Biochemist: Which surface of the target, a tryptophan synthase beta chain-like PALP domain-containing protein, does this nanobody cover?

Target: MSSLNSKSLKKGIICSSASNHAQGVAYACNKLNVKGIIYMPITTPLQKIDQVNYFGKKSIEIILTGNTYDGAQQAAMAHSIESNIEFINPFDDLKVIEGPATVGM

Starting nanobody: EVQLVESGGGLVQPGGSLRLSCAASGFTIRYTIMAWFRQAPGKEREGVSGIVVIRNKPYYADSVKGRFTISSDNAKNTVYLQMNSLRPEDTAVYYCARRRGISPGGDWSEGYDYWGKGTLVTVSS

This is the structural model for those sequences.
Amino acid sequence: MSSLNSKSLKKGIICSSASNHAQGVAYACNKLNVKGIIYMPITTPLQKIDQVNYFGKKSIEIILTGNTYDGAQQAAMAHSIESNIEFINPFDDLKVIEGPATVGM
Amino acid sequence: EVQLVESGGGLVQPGGSLRLSCAASGFTIRYTIMAWFRQAPGKEREGVSGIVVIRNKPYYADSVKGRFTISSDNAKNTVYLQMNSLRPEDTAVYYCARRRGISPGGDWSEGYDYWGKGTLVTVSS
Repeated sequence: MSSLNSKSLKKGIICSSASNHAQGVAYACNKLNVKGIIYMPITTPLQKIDQVNYFGKKSIEIILTGNTYDGAQQAAMAHSIESNIEFINPFDDLKVIEGPATVGM
Repeated sequence: EVQLVESGGGLVQPGGSLRLSCAASGFTIRYTIMAWFRQAPGKEREGVSGIVVIRNKPYYADSVKGRFTISSDNAKNTVYLQMNSLRPEDTAVYYCARRRGISPGGDWSEGYDYWGKGTLVTVSS
């Protein structure tokens, strides 16, 4: 599966995550200077949210919605469609975001 | 339907105080960033103060730091702007705005999707 082209990444990305994957996405967005919008359920512990915010710095926005991961994902996918911003699968997001720079992944 | 209704504006002398309220309906402010903007005649609308409600984390424009305080009340679904030591330069229509999310990214004063109709604040002798 090919990586997103650089023009798609300039619009930023949207993903959903309820796990430590959100930290990896946030770090990648910050490292690559890509705007990231990260959806998480309202049940996500504030400590995990703080870690995501710390790694993403000013490159990310965090949106809390939905009582479950599925609810947050549905909201993220709806946002992706409405704004024409690429929705990224959280499990493979590092490979897609880093694209040509991902070595040994 | 999302609505934001501002109140508390009025005429006040320099050095005086006013408290603005913004009652929100159609959504819960807890999971949003709420903010106050203002627009003086002939000027562009500018950010005054914002708050990440769930964290009670405020942001202020440099021109109002130390004089204005933003706060929220989740039970009333309302945001407040306490304005002290008012100056003639603070004269403007003040708008309440909502932005989804709890992390503003780079600029807290961007990305607002719903706006109130505004409340006029006049600071004059």

Structural biologist: It covers the target's I60 to L64 strand and nearby helices and loops, mostly through CDR3. Numbering is sequential along each chain, with no antibody scheme. Every structure and binding outcome here is computed rather than measured.

Biochemist: Each step mutates the best design so far, the reference. What about R99N with S103A?

Structural biologist: R99 forms a salt bridge with target E61, while S103 hydrogen-bonds to target N53 and lies against the strand. Computed binding goes down. No reliable pose emerges, and either lost polar group could be responsible.

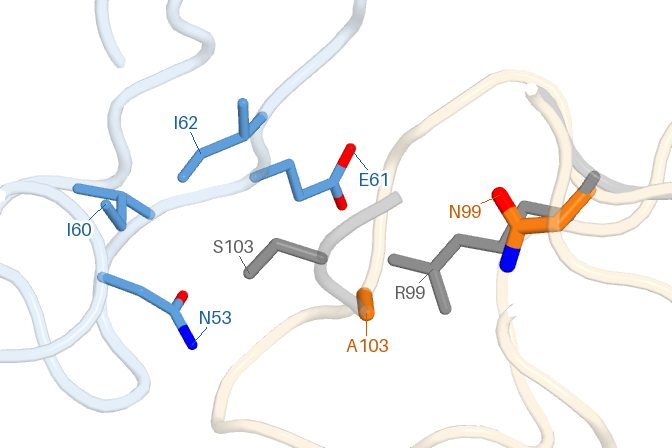
R99N and S103A on the earlier pose, with old side chains gray, new ones orange, and target N53, I60, E61 and I62 blue. Dashes in these pictures mark polar contacts in a single prediction; the description keeps to bonds found in a majority of the models.

Biochemist: And S103L with P104K?

Structural biologist: S103 also pairs its backbone with target I62, and P104 grazes target I60 and E61. This is a predicted loss, with the pose too uncertain to blame either mutation.

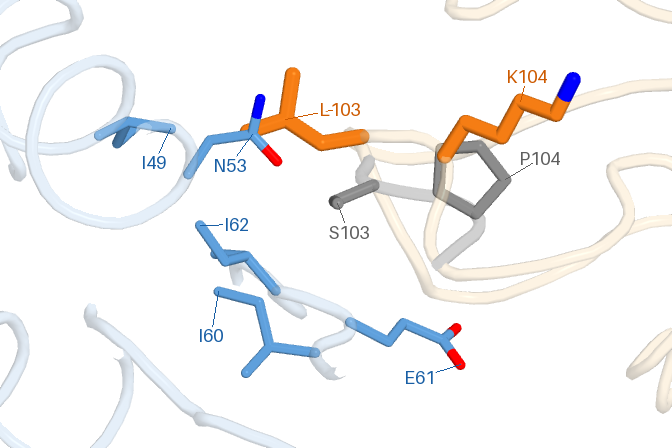
S103L and P104K near target N53, E61 and I62.

Biochemist: What does G101L do?

Structural biologist: G101 just brushes target I62 and I63. The modelled interaction gets weaker. Leucine has no dependable placement; glycine's small size or backbone freedom may matter beside the strand.

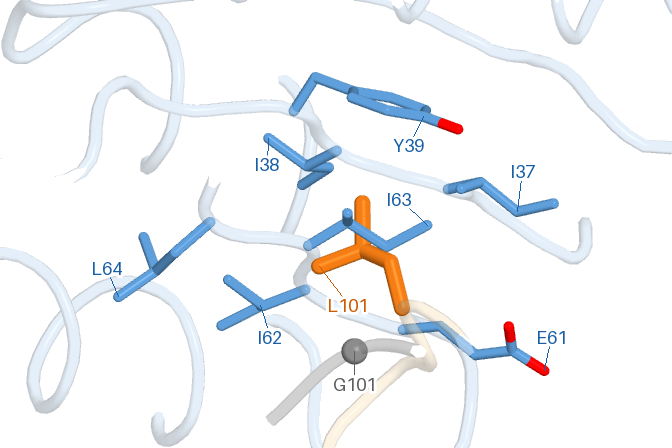
G101L on the earlier pose, near target E61, I62 and I63.

Biochemist: How about Y31I with S103E?

Structural biologist: Y31, in CDR1, rests against target I42 and L64, and S103 bonds to target N53. The pair is predicted to weaken binding. Without a settled pose, I cannot separate losing the ring from adding a charge near target E61.

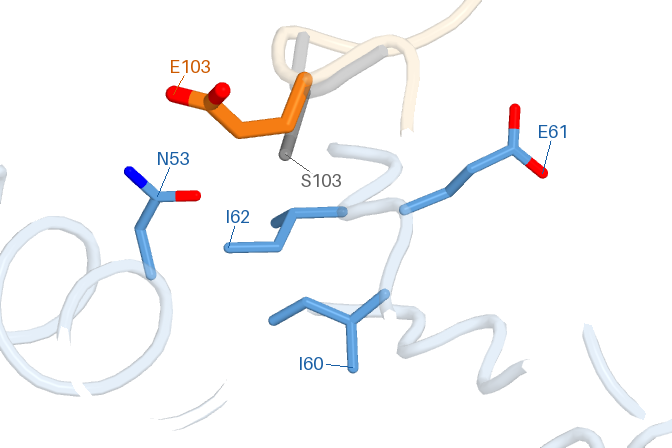
S103E beside target N53, E61 and I62.

Biochemist: And Y31M with G101V?

Structural biologist: Y31 covers that hydrophobic patch, and G101 skims the strand. Computed binding drops. The pose is unresolved, though valine may share leucine's difficulty at position 101.

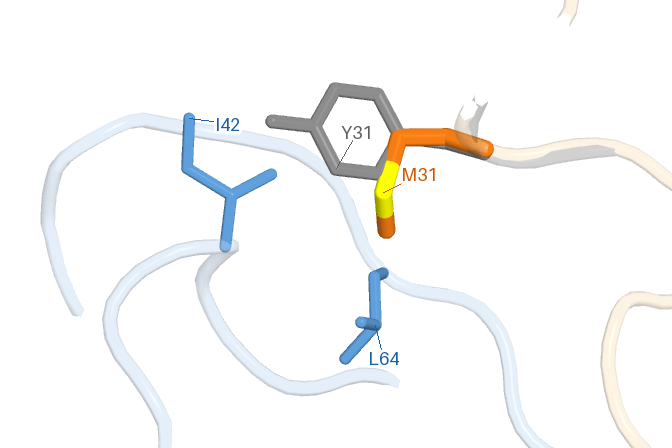
Y31M on the earlier pose, with target I42 and L64.

Biochemist: What happens with G105Y?

Structural biologist: G105, in CDR3, makes a backbone hydrogen bond with target I60. The modelled interaction gets stronger, and this becomes the reference. Tyrosine lies against target N53, K57 and K58. Lysine's long hydrocarbon stem suits an aromatic ring, which may outweigh losing the I60 bond, G106's backbone bond to target K58 and R100's contact with target H79.

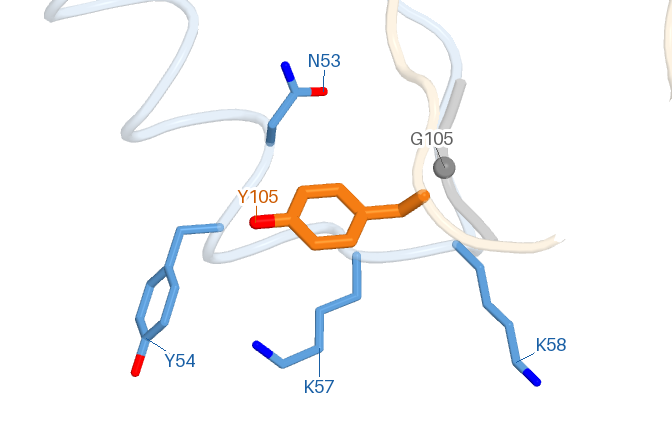
G105Y near target N53, K57 and K58, with the old binder laid onto the new pose.

Biochemist: And G101P?

Structural biologist: G101 lightly touches target E61, I62 and I63. The predicted loss is large, and no convincing pose remains. Proline restricts the backbone and lacks an amide hydrogen, which could disrupt the neighbouring strand pairing.

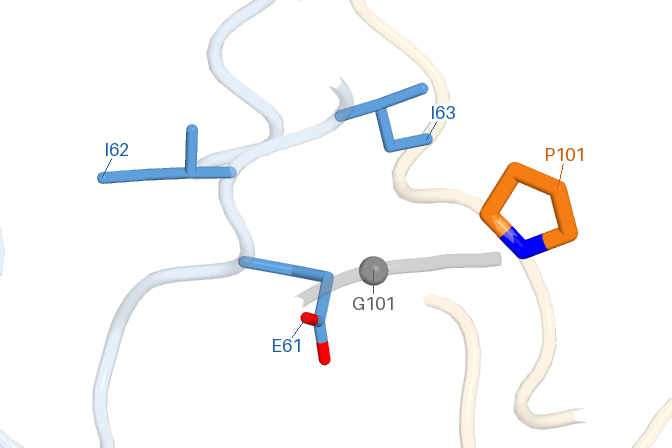
G101P on the earlier pose, beside target E61, I62 and I63.

Biochemist: What about Y105R?

Structural biologist: Y105 leans on target N53, K57 and K58. Computed binding goes down. Arginine contacts target K35, S59 and I60 instead, perhaps because a positive charge suits the lysine pair less than a ring does.

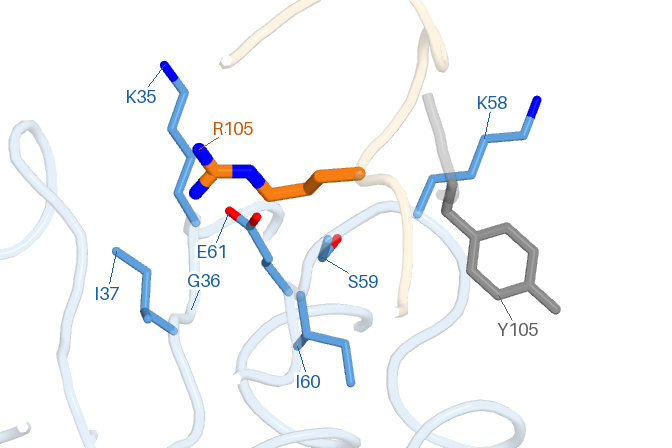
Y105R near target K35, S59 and I60, with the old binder laid onto the new pose.

Biochemist: And T32Y with I33M?

Structural biologist: Neither CDR1 residue touches the target consistently. The step is a predicted gain, so both join G105Y in the reference. The new side chains make no lasting contact either, and I102 loses its contact with target I49, so the contacts leave this gain unexplained.

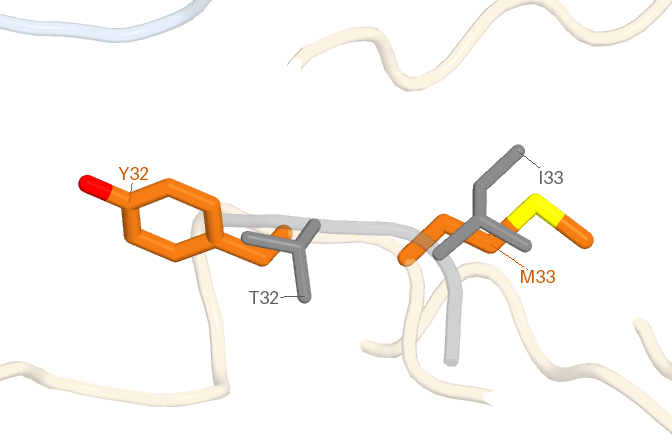
T32Y and I33M, with no target residue close enough to draw.

Biochemist: What does I102R do?

Structural biologist: I102, in CDR3, sits against target I62 and L64, and its backbone bonds to target E61 and I62. The modelled interaction gets much weaker. There is no trustworthy pose, but a charge probably fits this hydrophobic spot poorly.

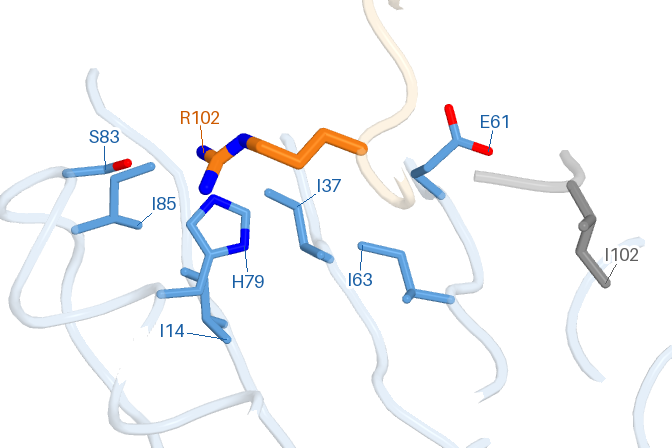
I102R on the earlier pose, near target E61, I63 and H79.

Biochemist: How about S103Y with G106D?

Structural biologist: S103 bonds to target N53 and E61, while G106 grazes target K58. Computed binding falls sharply. Y103 hydrogen-bonds to target D50 and contacts target N53 and I62, and D106 hardly reaches K58. Losing serine's bonds or glycine's flexibility could explain it.

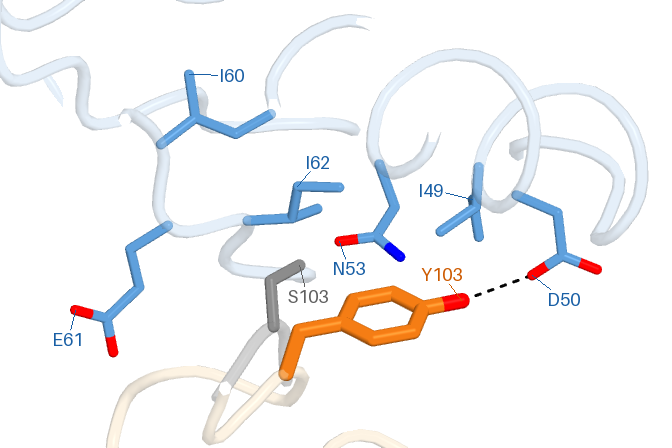
S103Y among target D50, N53 and I62.

Biochemist: And Y31K?

Structural biologist: Y31 spans target I42 and L64. This mutation is predicted to weaken binding greatly. Lysine keeps only the I42 contact, suggesting that the patch needs a broad, uncharged partner.

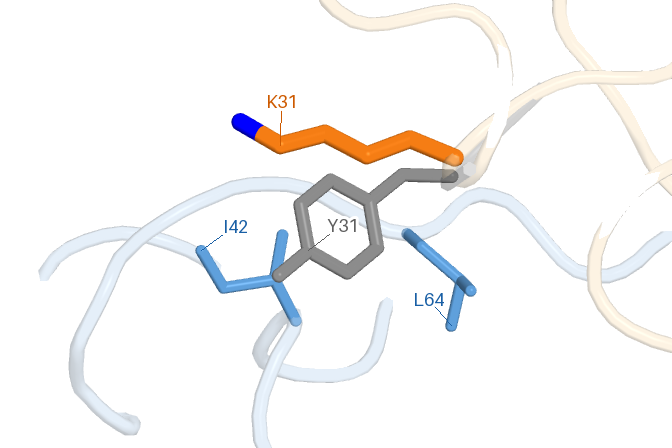
Y31K beside target I42 and L64.

Biochemist: What about R99Q?

Structural biologist: R99 pairs with target E61. A large predicted loss follows, with no reliable pose. Glutamine is polar but neutral, so the missing salt bridge is the likely cause.

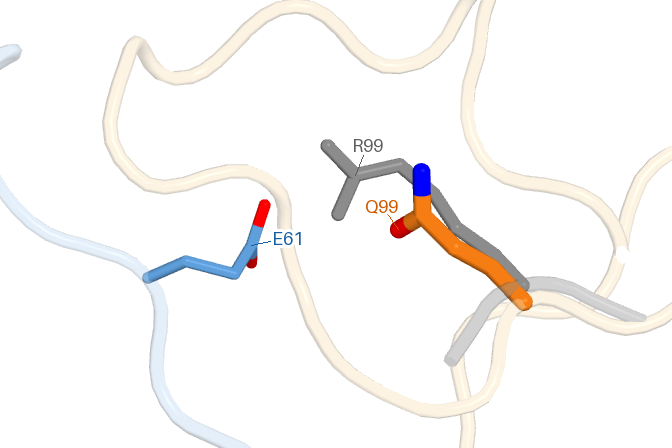
R99Q on the earlier pose, with target E61.

Biochemist: And G101N with Y105F?

Structural biologist: G101 skims the strand, and Y105 now rests on target K57 and K58. The modelled interaction gets weaker. F105 keeps both contacts and adds target N53, while N101 presses on target E61 and bonds to the target's I62 backbone. However, R99's salt bridge and S103's packing against E61 disappear. Asparagine may displace them, though neither mutation is isolated.

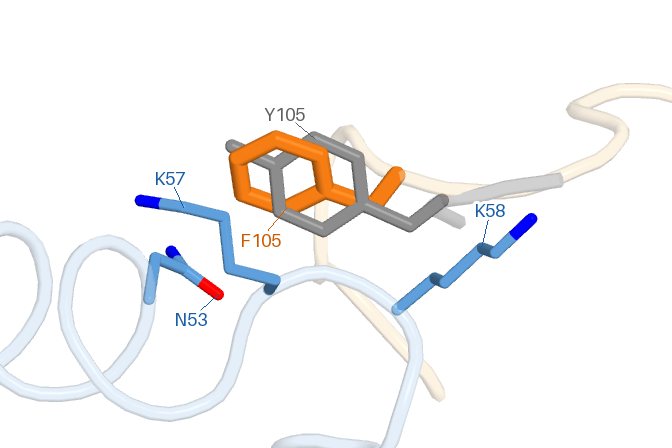
Y105F with target N53, K57 and K58.

Biochemist: What happens with R99Q and Y105G?

Structural biologist: R99 bridges to target E61, and Y105 covers the target's lysine pair. Computed binding goes far down. The pose is uncertain, but removing both the charge and the ring plausibly costs two anchors.

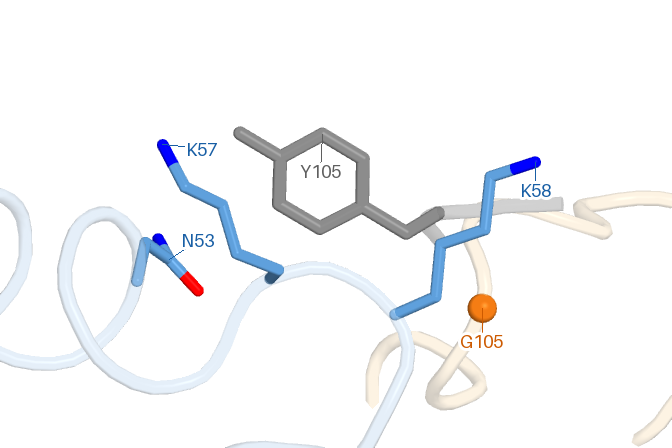
Y105G on the earlier pose, near target N53, K57 and K58.

Biochemist: And S103G?

Structural biologist: S103 hydrogen-bonds to target N53 and both packs against and bonds to target E61. The predicted loss is large. Glycine only brushes N53, R99 loses its salt bridge, and Y105 leaves target K57, although G101 gains a backbone bond to E61. Serine may hold the whole loop in register.

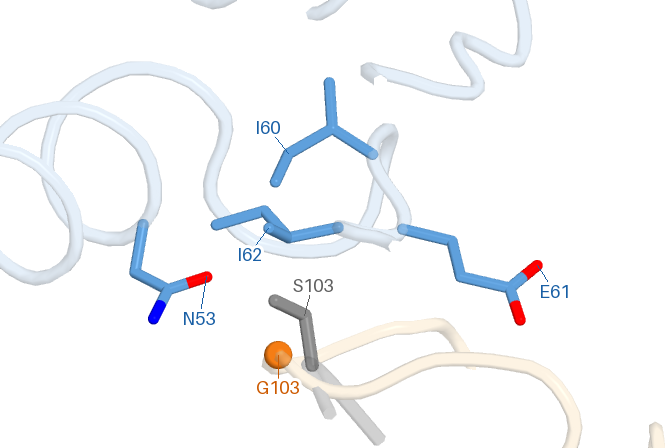
S103G beside target N53, E61 and I62.

Biochemist: What does P104Y do?

Structural biologist: P104, in CDR3, makes only glancing contact with target E61. The mutation is predicted to strengthen binding and is kept. Y104 packs against and hydrogen-bonds to target D50 and N53, the latter bond involving backbone. A ring with a hydroxyl seems to suit this polar helix face, offsetting S103's lost packing against E61.

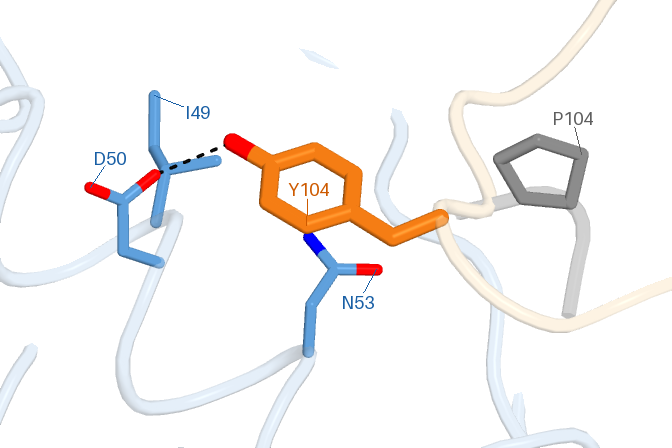
P104Y near target I49, D50 and N53, with the old binder laid onto the new pose.

Biochemist: Which design is best overall?

Structural biologist: The one carrying T32Y, I33M, P104Y and G105Y. Its interface is confidently modelled, and its computed binding is far stronger than at the start.

Final nanobody: EVQLVESGGGLVQPGGSLRLSCAASGFTIRYYMMAWFRQAPGKEREGVSGIVVIRNKPYYADSVKGRFTISSDNAKNTVYLQMNSLRPEDTAVYYCARRRGISYYGDWSEGYDYWGKGTLVTVSS

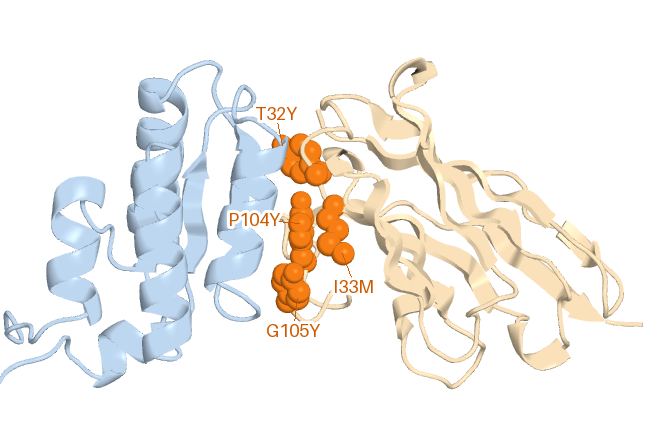
The final complex, with the target pale blue, the binder pale orange, and side chains that differ from the start as orange spheres.

Biochemist: So what does this target want from a binder?

Structural biologist: The predictions favor a CDR3 that follows the target's strand, with positive R99 opposite target E61, glycine at 101, hydrophobic I102 on target L64 and backbone-paired with target I62, and small, polar S103. Tyrosines at 104 and 105 extend the interface over the target's D50 and N53 helix face and its K57 and K58 loop, while Y31 covers target I42 and L64.

R55 pairs with target D50, I54 contacts target L46, and R100 contacts target I63 and H79, though no step probes them. Y32 and M33 are favored as a pair, for unclear reasons. The predictions argue against neutralizing 99, enlarging 101, replacing the serine at 103, or putting a positive charge at 31, 102 or 105.